The starting design is a 66-residue helical minibinder that lays a loop and its second helix against a bacterial ribonuclease P protein component.

Target sequence: MLVLSLEADSASSTVLLALPRNCRLLKPGDFRRVFSSGKRSADVYFTVLARNNGLGRARLGLAISKKRCRRAVDRNHLKRLIRESFRESQTLLSGMDIVVLNKRFIPETRNRRYFVSLSKHWRVLIEKCGQSSPF

Starting binder sequence: QDEEKELKLANKIVGEIEIDIEDDNEETLFEYAAIFANQKLKEVEDEEDKKKYKSFLKLYKKRLKQ

Structure prediction before any mutation:
Amino acid sequence: MLVLSLEADSASSTVLLALPRNCRLLKPGDFRRVFSSGKRSADVYFTVLARNNGLGRARLGLAISKKRCRRAVDRNHLKRLIRESFRESQTLLSGMDIVVLNKRFIPETRNRRYFVSLSKHWRVLIEKCGQSSPF
Amino acid sequence: QDEEKELKLANKIVGEIEIDIEDDNEETLFEYAAIFANQKLKEVEDEEDKKKYKSFLKLYKKRLKQ
Repeated sequence: MLVLSLEADSASSTVLLALPRNCRLLKPGDFRRVFSSGKRSADVYFTVLARNNGLGRARLGLAISKKRCRRAVDRNHLKRLIRESFRESQTLLSGMDIVVLNKRFIPETRNRRYFVSLSKHWRVLIEKCGQSSPF
Repeated sequence: QDEEKELKLANKIVGEIEIDIEDDNEETLFEYAAIFANQKLKEVEDEEDKKKYKSFLKLYKKRLKQ
């Protein structure tokens, strides 16, 4: 009770900025398996890798290059957008481990373009990983 | 000396990338460095850049055999 009362706003902000631990790739082995055997989808904004994980949930790992996006504010913005898009599609991505890598940062890109890009990547990878092919 | 060089190179490789990690210890650092070095070798076409990643991977593989 006391902890919830004192840190309610901080705890809410932390949860909104970060996914639950069981929905994140946090261990090197998780990243290794996706990099070594994952299916790939890429455009001018992102490279996205995904593999089936044998779990009843989707998991997300972020690998954000500082050379491709030099300002921390921009990297944090990208991370937030990716997590939001992932969260919105989490049910469709169930059973997949996913790593998102950024491409060279393009200034003044509207958020909608990032969301459209990520949504397309999710659909491509669902098909490539053999989940379902709606015909 | 070799350990210091390996650690310095691992820090350089991982320091190029922001990732969410559970633990930030030396063993985890080397594992991530190896993972990203392998990924970079798939993407990088510049032979000079490849040398850094190949050099680190040789050191890392020796470490695993110990």

All structures here are computer models, and every effect on binding is predicted from them, not measured.

In the binder's loop, Glu18 pairs its backbone with target Ile64 and forms salt bridges to target Arg75 and Lys79, while Asp20 and Glu22 meet target Arg83 and Arg21. On the binder's second helix, Tyr32, Ile35 and Phe36 cover a nonpolar patch formed by target Pro28, Phe31 and Phe35. Each round mutates the parent, the best binder so far.

## Round 1: Ile17Phe, Glu18Phe, Asp20Ile

Ile17Phe, Glu18Phe and Asp20Ile give a predicted binder that is far worse. No reliable binding arrangement emerges, and the parent stays. Binder Ile17 had rested on target Ala63, and the two acids had paired with target Arg75, Lys79 and Arg83. Losing those charge pairs is a plausible cause, though the mutations cannot be separated.

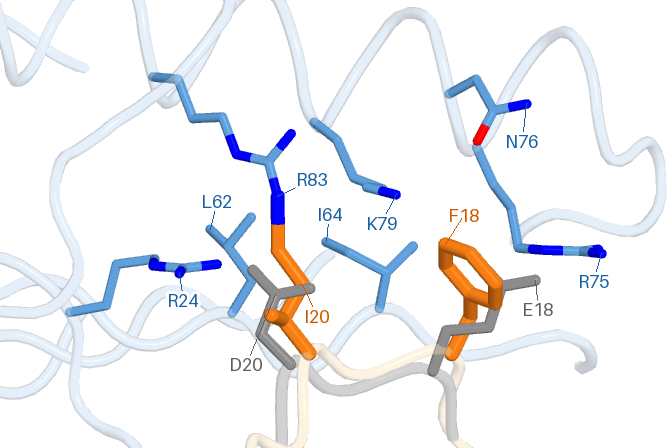
Glu18Phe and Asp20Ile near target Arg75, Lys79 and Arg83, with old side chains gray, new ones orange and target residues blue. Only one of the repeated predictions is pictured each time, with dashes for its possible hydrogen bonds; some don't hold up in repeat predictions, and the text doesn't count them.

## Round 2: Ile35Glu

The complex bearing Ile35Glu is modelled as far looser than the parent's, so the mutation is dropped. Isoleucine lay against target Pro28, Arg32 and Phe35; with glutamate, the binder cannot be placed confidently. Despite the nearby arginine, burying a charge on this patch is probably too costly.

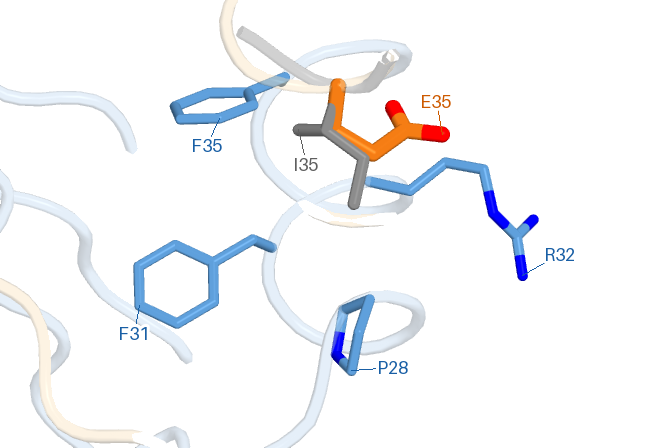
Ile35Glu beside target Pro28, Phe31, Arg32 and Phe35.

## Round 3: Ile17Asp, Glu18Tyr, Asp20Glu

Predicted binding after Ile17Asp, Glu18Tyr and Asp20Glu is greatly reduced. The complex is poorly defined, and the parent stands. Binder position 20 stays acidic, but tyrosine cannot replace the salt bridges to target Arg75 and Lys79, and aspartate may suit target Ala63 poorly.

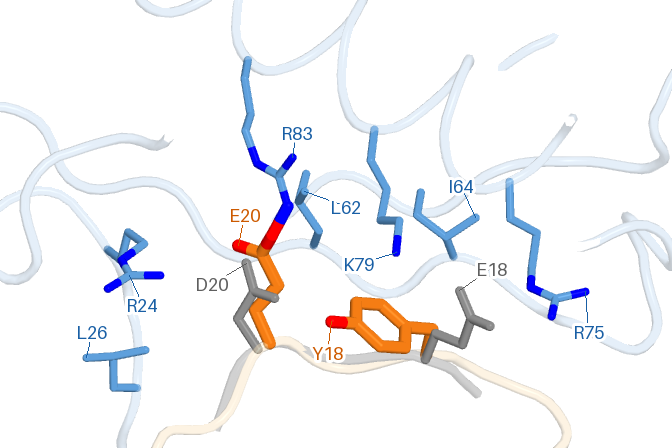
Glu18Tyr and Asp20Glu near target Arg24, Arg75, Lys79 and Arg83.

## Round 4: Glu18Asp, Asn38Glu

Glu18Asp with Asn38Glu is expected to improve binding, and both carry forward. The shorter binder Asp18 keeps the backbone bond and both salt bridges. Binder position 38, previously without a steady partner, takes over the salt bridge to target Arg32 from binder Glu31. Either a less flexible loop acid or a better placed helix acid could account for the gain.

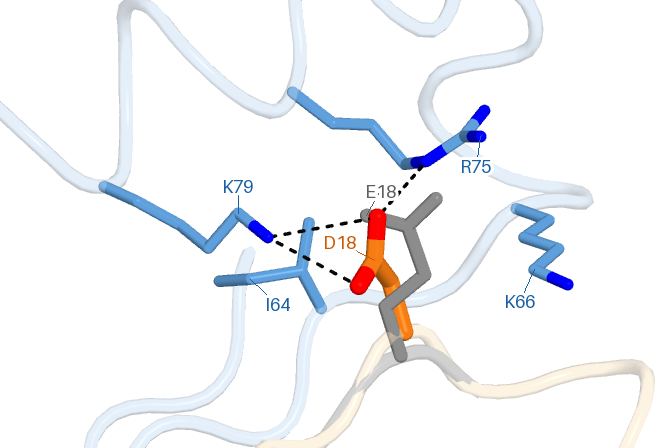
Glu18Asp among target Ile64, Lys66, Arg75 and Lys79.

## Round 5: Asp18Tyr, Asp20Trp, Tyr32Ile

Asp18Tyr, Asp20Trp and Tyr32Ile make a far worse binder by prediction, and are discarded. The variant finds no clear seat. It gives up the acids that met target Arg75, Lys79 and, in this parent, Arg24, along with the ring that covered target Pro28 and Phe31. Any of these losses could matter.

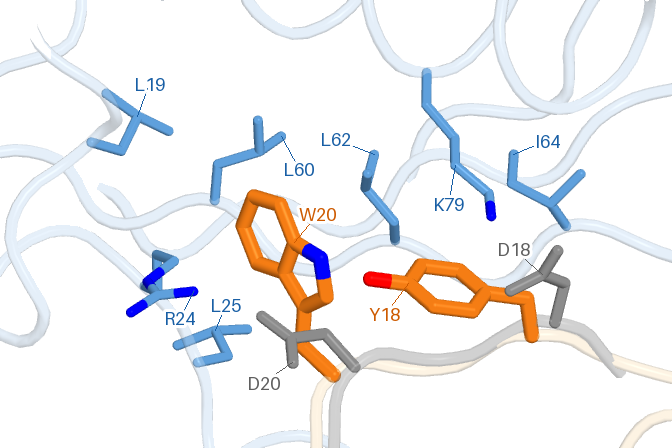
Asp18Tyr and Asp20Trp near target Arg24, Leu62, Ile64 and Lys79.

## Round 6: Glu16Ser, Asp20Glu, Ser55Lys

With Glu16Ser, Asp20Glu and Ser55Lys, the modelled complex is about as tight as before, and the parent is retained. Binder position 16 bonds to target Lys66 through its backbone, which serine can also do. Binder Glu20 keeps target Arg24 and adds Arg83 without evident net benefit, while binder position 55 has no steady contact either way.

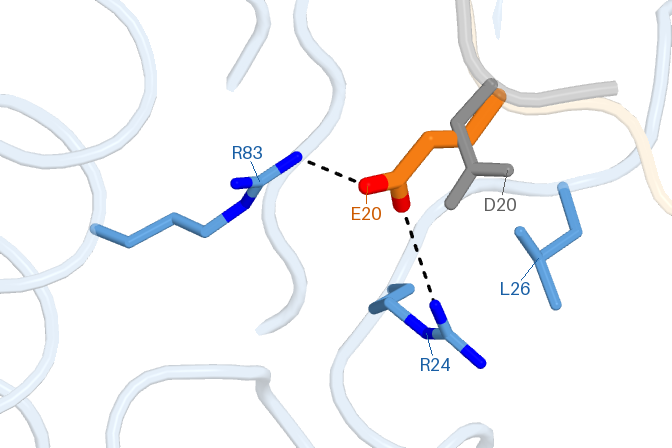
Asp20Glu beside target Arg24, Leu26 and Arg83.

## Round 7: Asp20Trp, Gln39Trp

Computed binding after Asp20Trp and Gln39Trp is reduced, so neither is kept. Binder Trp20 trades the salt bridge with target Arg24 for packing that includes target Leu19, Leu60 and Leu62. Binder Trp39 reaches beyond target Phe35 to Leu49 and Leu101. The added packing apparently fails to repay the lost charge or the cost of fitting large rings.

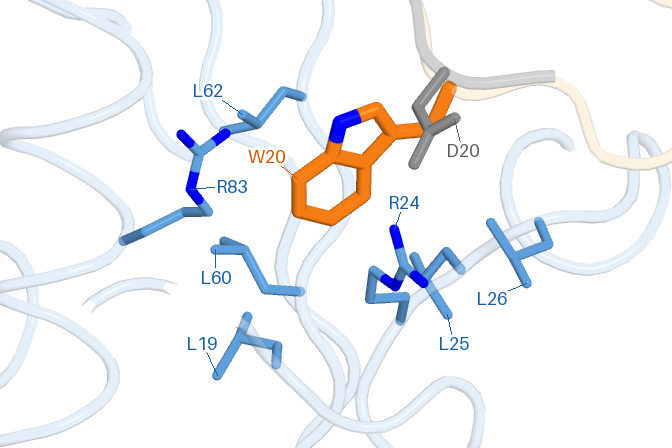
Asp20Trp among target Leu19, Arg24, Leu60, Leu62 and Arg83.

## Round 8: Asp18Thr, Ile35Val

Asp18Thr with Ile35Val is expected to weaken binding, and the parent remains. Binder Thr18 holds the backbone bond to target Ile64 but loses both salt bridges. Binder Val35 stays on the nonpolar patch, touching target Phe31 instead of Pro28. The missing charge is the likelier cause, although it is not tested alone.

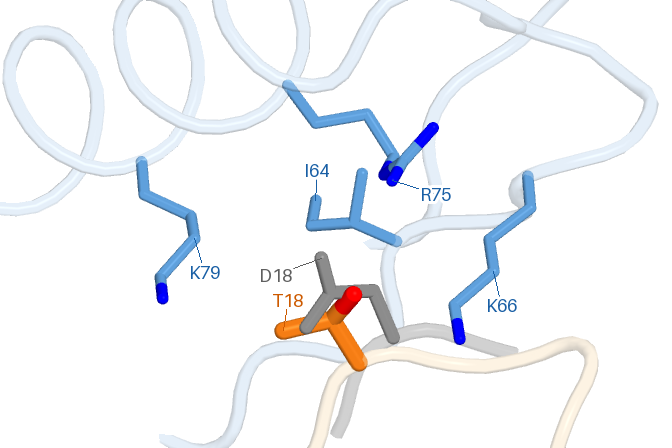
Asp18Thr among target Ile64, Lys66, Arg75 and Lys79.

## Round 9: Asp20Glu, Tyr32Trp, Ile35Ala

Asp20Glu, Tyr32Trp and Ile35Ala yield a better predicted binder, which becomes the parent. Binder Trp32 gives up tyrosine's hydrogen bond to the target Leu26 backbone but lies across target Leu26, Lys27, Pro28 and Phe31. Binder Ala35 still touches target Arg32 and Phe35, and its small size may make room for the larger ring. Binder Glu20 has no steady partner in this model.

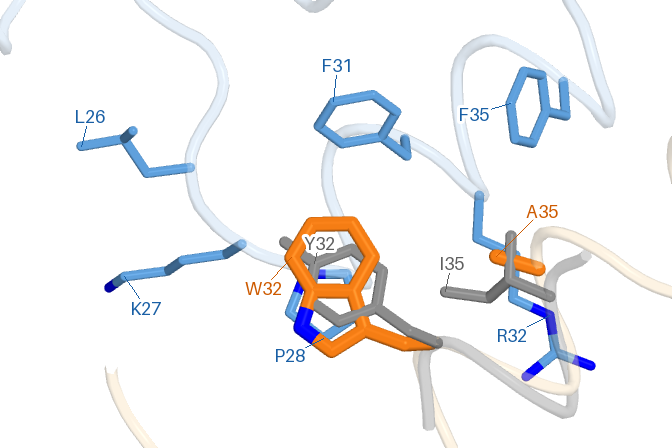
Tyr32Trp and Ile35Ala against target Leu26, Pro28, Phe31 and Phe35.

## Round 10: Glu16Asp, Gln39Trp

The complex bearing Glu16Asp and Gln39Trp is predicted to be far looser, and both are rejected. Binder Asp16 retains the backbone bond to target Lys66, and Trp39 adds target Leu49 to glutamine's contacts. Binder Tyr60 loses a hydrogen bond to target Arg32, but other contacts appear. These changes do not explain so large a decline.

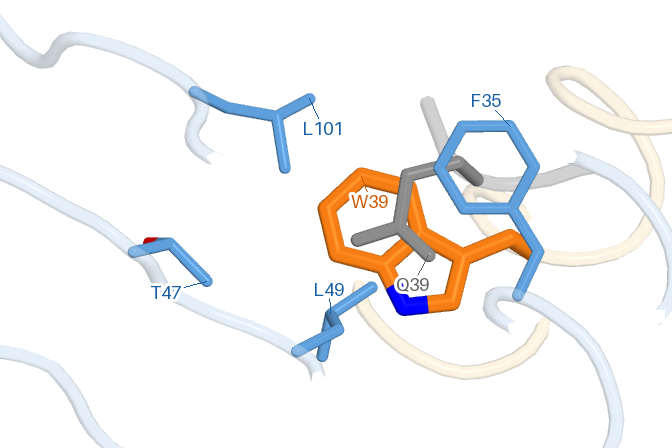
Gln39Trp near target Phe35, Thr47, Leu49 and Leu101.

## Round 11: Ile21Met, Glu31Lys, Ala34Val

Predicted binding after Ile21Met, Glu31Lys and Ala34Val is improved, and all three carry forward. Binder Val34 rests against target Arg32, which alanine only grazed. Binder Met21 newly brushes target Leu26, and Lys31 preserves the contact with target Pro28. Binder Glu20 and Glu22 also settle against target Leu26, so closer packing in several places may contribute.

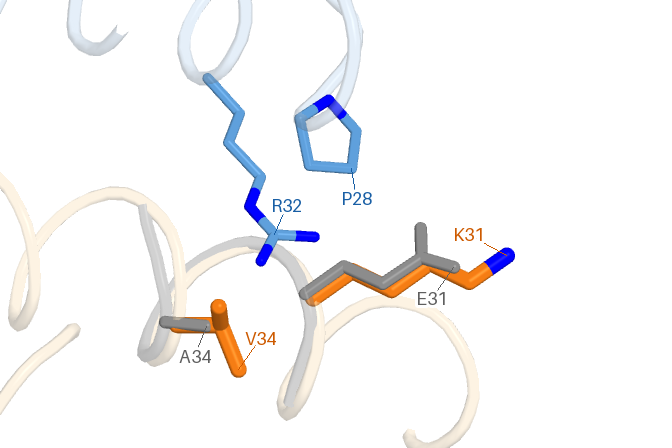
Glu31Lys and Ala34Val beside target Pro28 and Arg32.

## Round 12: Glu20Phe, Met21Trp, Lys31Trp

Glu20Phe, Met21Trp and Lys31Trp are expected to weaken binding greatly, leaving the parent in place. No dependable complex results. Phenylalanine removes the acid paired with target Arg24, and three new aromatic side chains may crowd the surface around target Leu26 and Pro28.

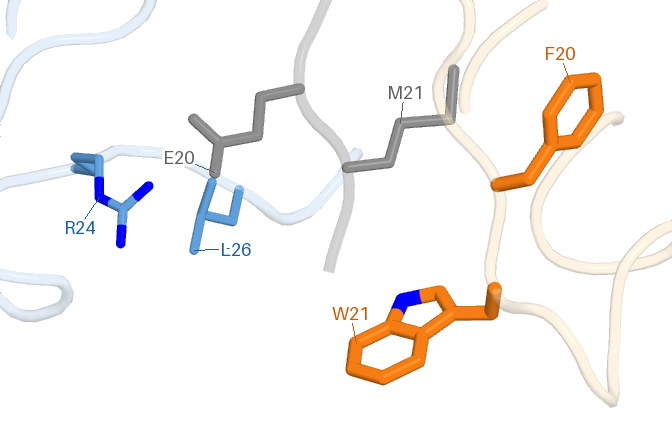
Met21Trp and Glu20Phe, laid onto the parent's pose, near target Arg24 and Leu26.

## Round 13: Glu22Tyr

Glu22Tyr produces a far worse predicted binder and is not kept. Tyrosine maintains the backbone bond to target Leu26, but replaces the salt bridge to target Arg21 with a hydrogen bond and packing. Because this mutation stands alone, it suggests that a neutral ring substitutes poorly for negative charge here.

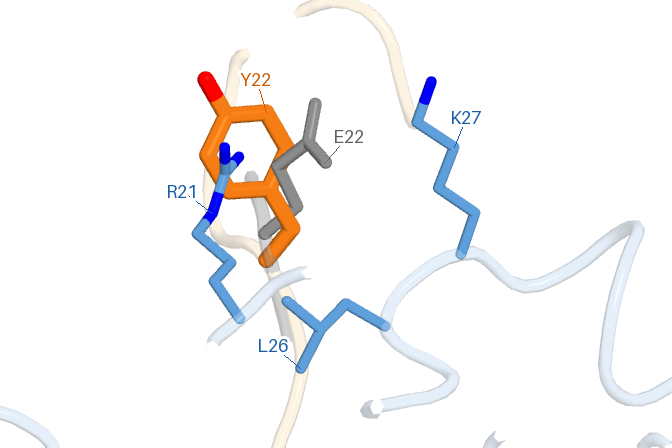
Glu22Tyr beside target Arg21, Leu26 and Lys27.

## Round 14: Asn25Ser

With Asn25Ser, the modelled complex is about as tight as the parent's, and asparagine stays. Neither side chain steadily touches the target. Binder Glu20 and Glu22 lose some contacts while binder Lys42 gains a hydrogen bond, shifts that seem minor or offsetting.

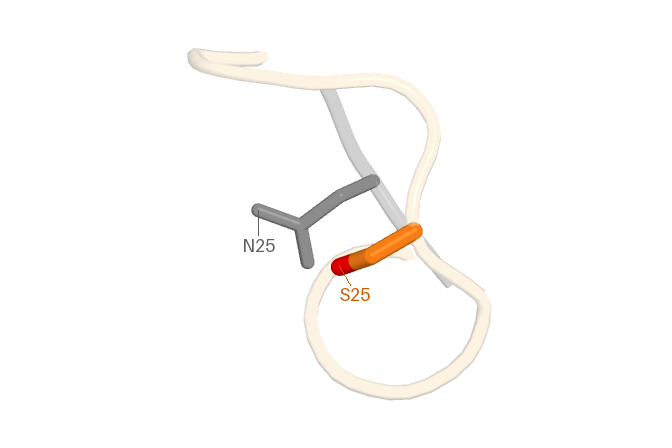
Asn25Ser, with no target residue close enough to draw.

## Round 15: Ile19Val

Computed binding after Ile19Val is improved, and valine enters the parent. Both side chains rest on target Phe31, and binder Phe36 loses its contact with target Ala63. The contacts do not explain the gain; perhaps the smaller residue lets the loop sit more easily.

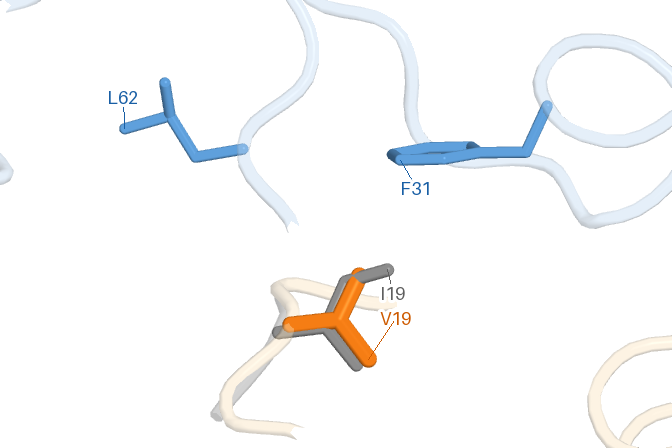
Ile19Val near target Phe31 and Leu62.

## Round 16: Glu20Leu, Trp32Leu, Glu43Phe

Glu20Leu, Trp32Leu and Glu43Phe are expected to weaken binding sharply, so the parent is kept. The binder's placement becomes uncertain. The mutations remove the acids facing target Arg24 and Arg68 and the broad ring over target Pro28 and Phe31, probably harming both charge pairing and packing.

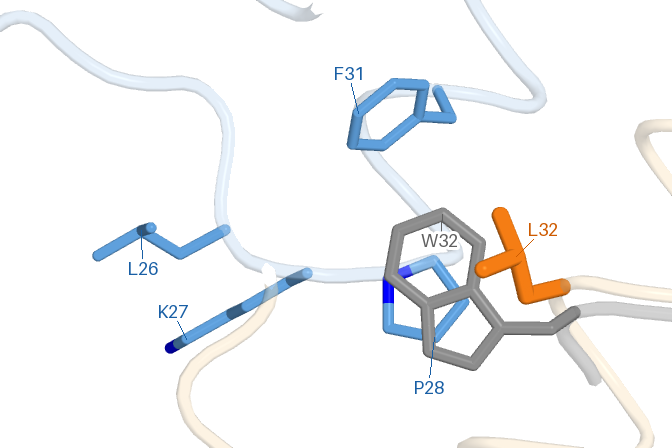
Trp32Leu against target Leu26, Lys27, Pro28 and Phe31.

## The resulting design

The best design is the round 15 variant, predicted to bind far better than the start through a confidently modelled interface. It carries Glu18Asp, Ile19Val, Asp20Glu, Ile21Met, Glu31Lys, Tyr32Trp, Ala34Val, Ile35Ala and Asn38Glu.

Final binder sequence: QDEEKELKLANKIVGEIDVEMEDDNEETLFKWAVAFAEQKLKEVEDEEDKKKYKSFLKLYKKRLKQ

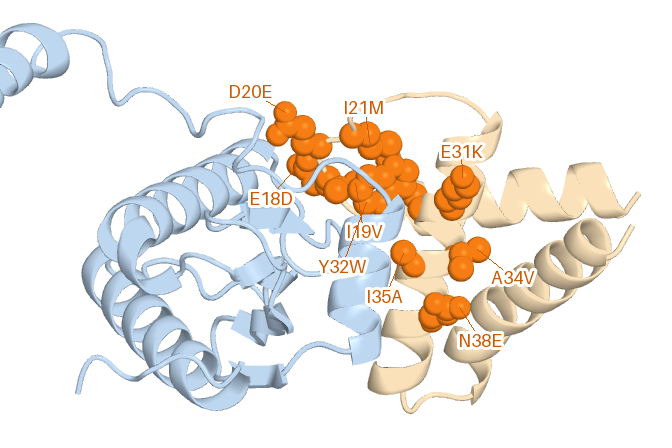
The final complex, with the target pale blue, the binder pale orange and side chains that differ from the start as orange spheres.

The predictions favor an acidic binder loop that pairs its backbone with the target's. Binder Asp18 meets target Arg75 and Lys79, and Glu22 meets target Arg21. Either acid appears acceptable at binder position 20, and valine is preferred to isoleucine at 19.

On the binder's second helix, they favor a broad aromatic ring at 32 together with a small nonpolar residue at 35, covering target Pro28, Phe31 and Phe35. Binder Val34 and Glu38 engage target Arg32, although each arrived with other mutations. The predictions argue against glutamate at binder position 35 and tyrosine at 22. With less certainty, because the mutations were combined, they also disfavor removing the acids at 18 or 20, replacing the ring at 32 with an aliphatic side chain, and placing tryptophan at 39.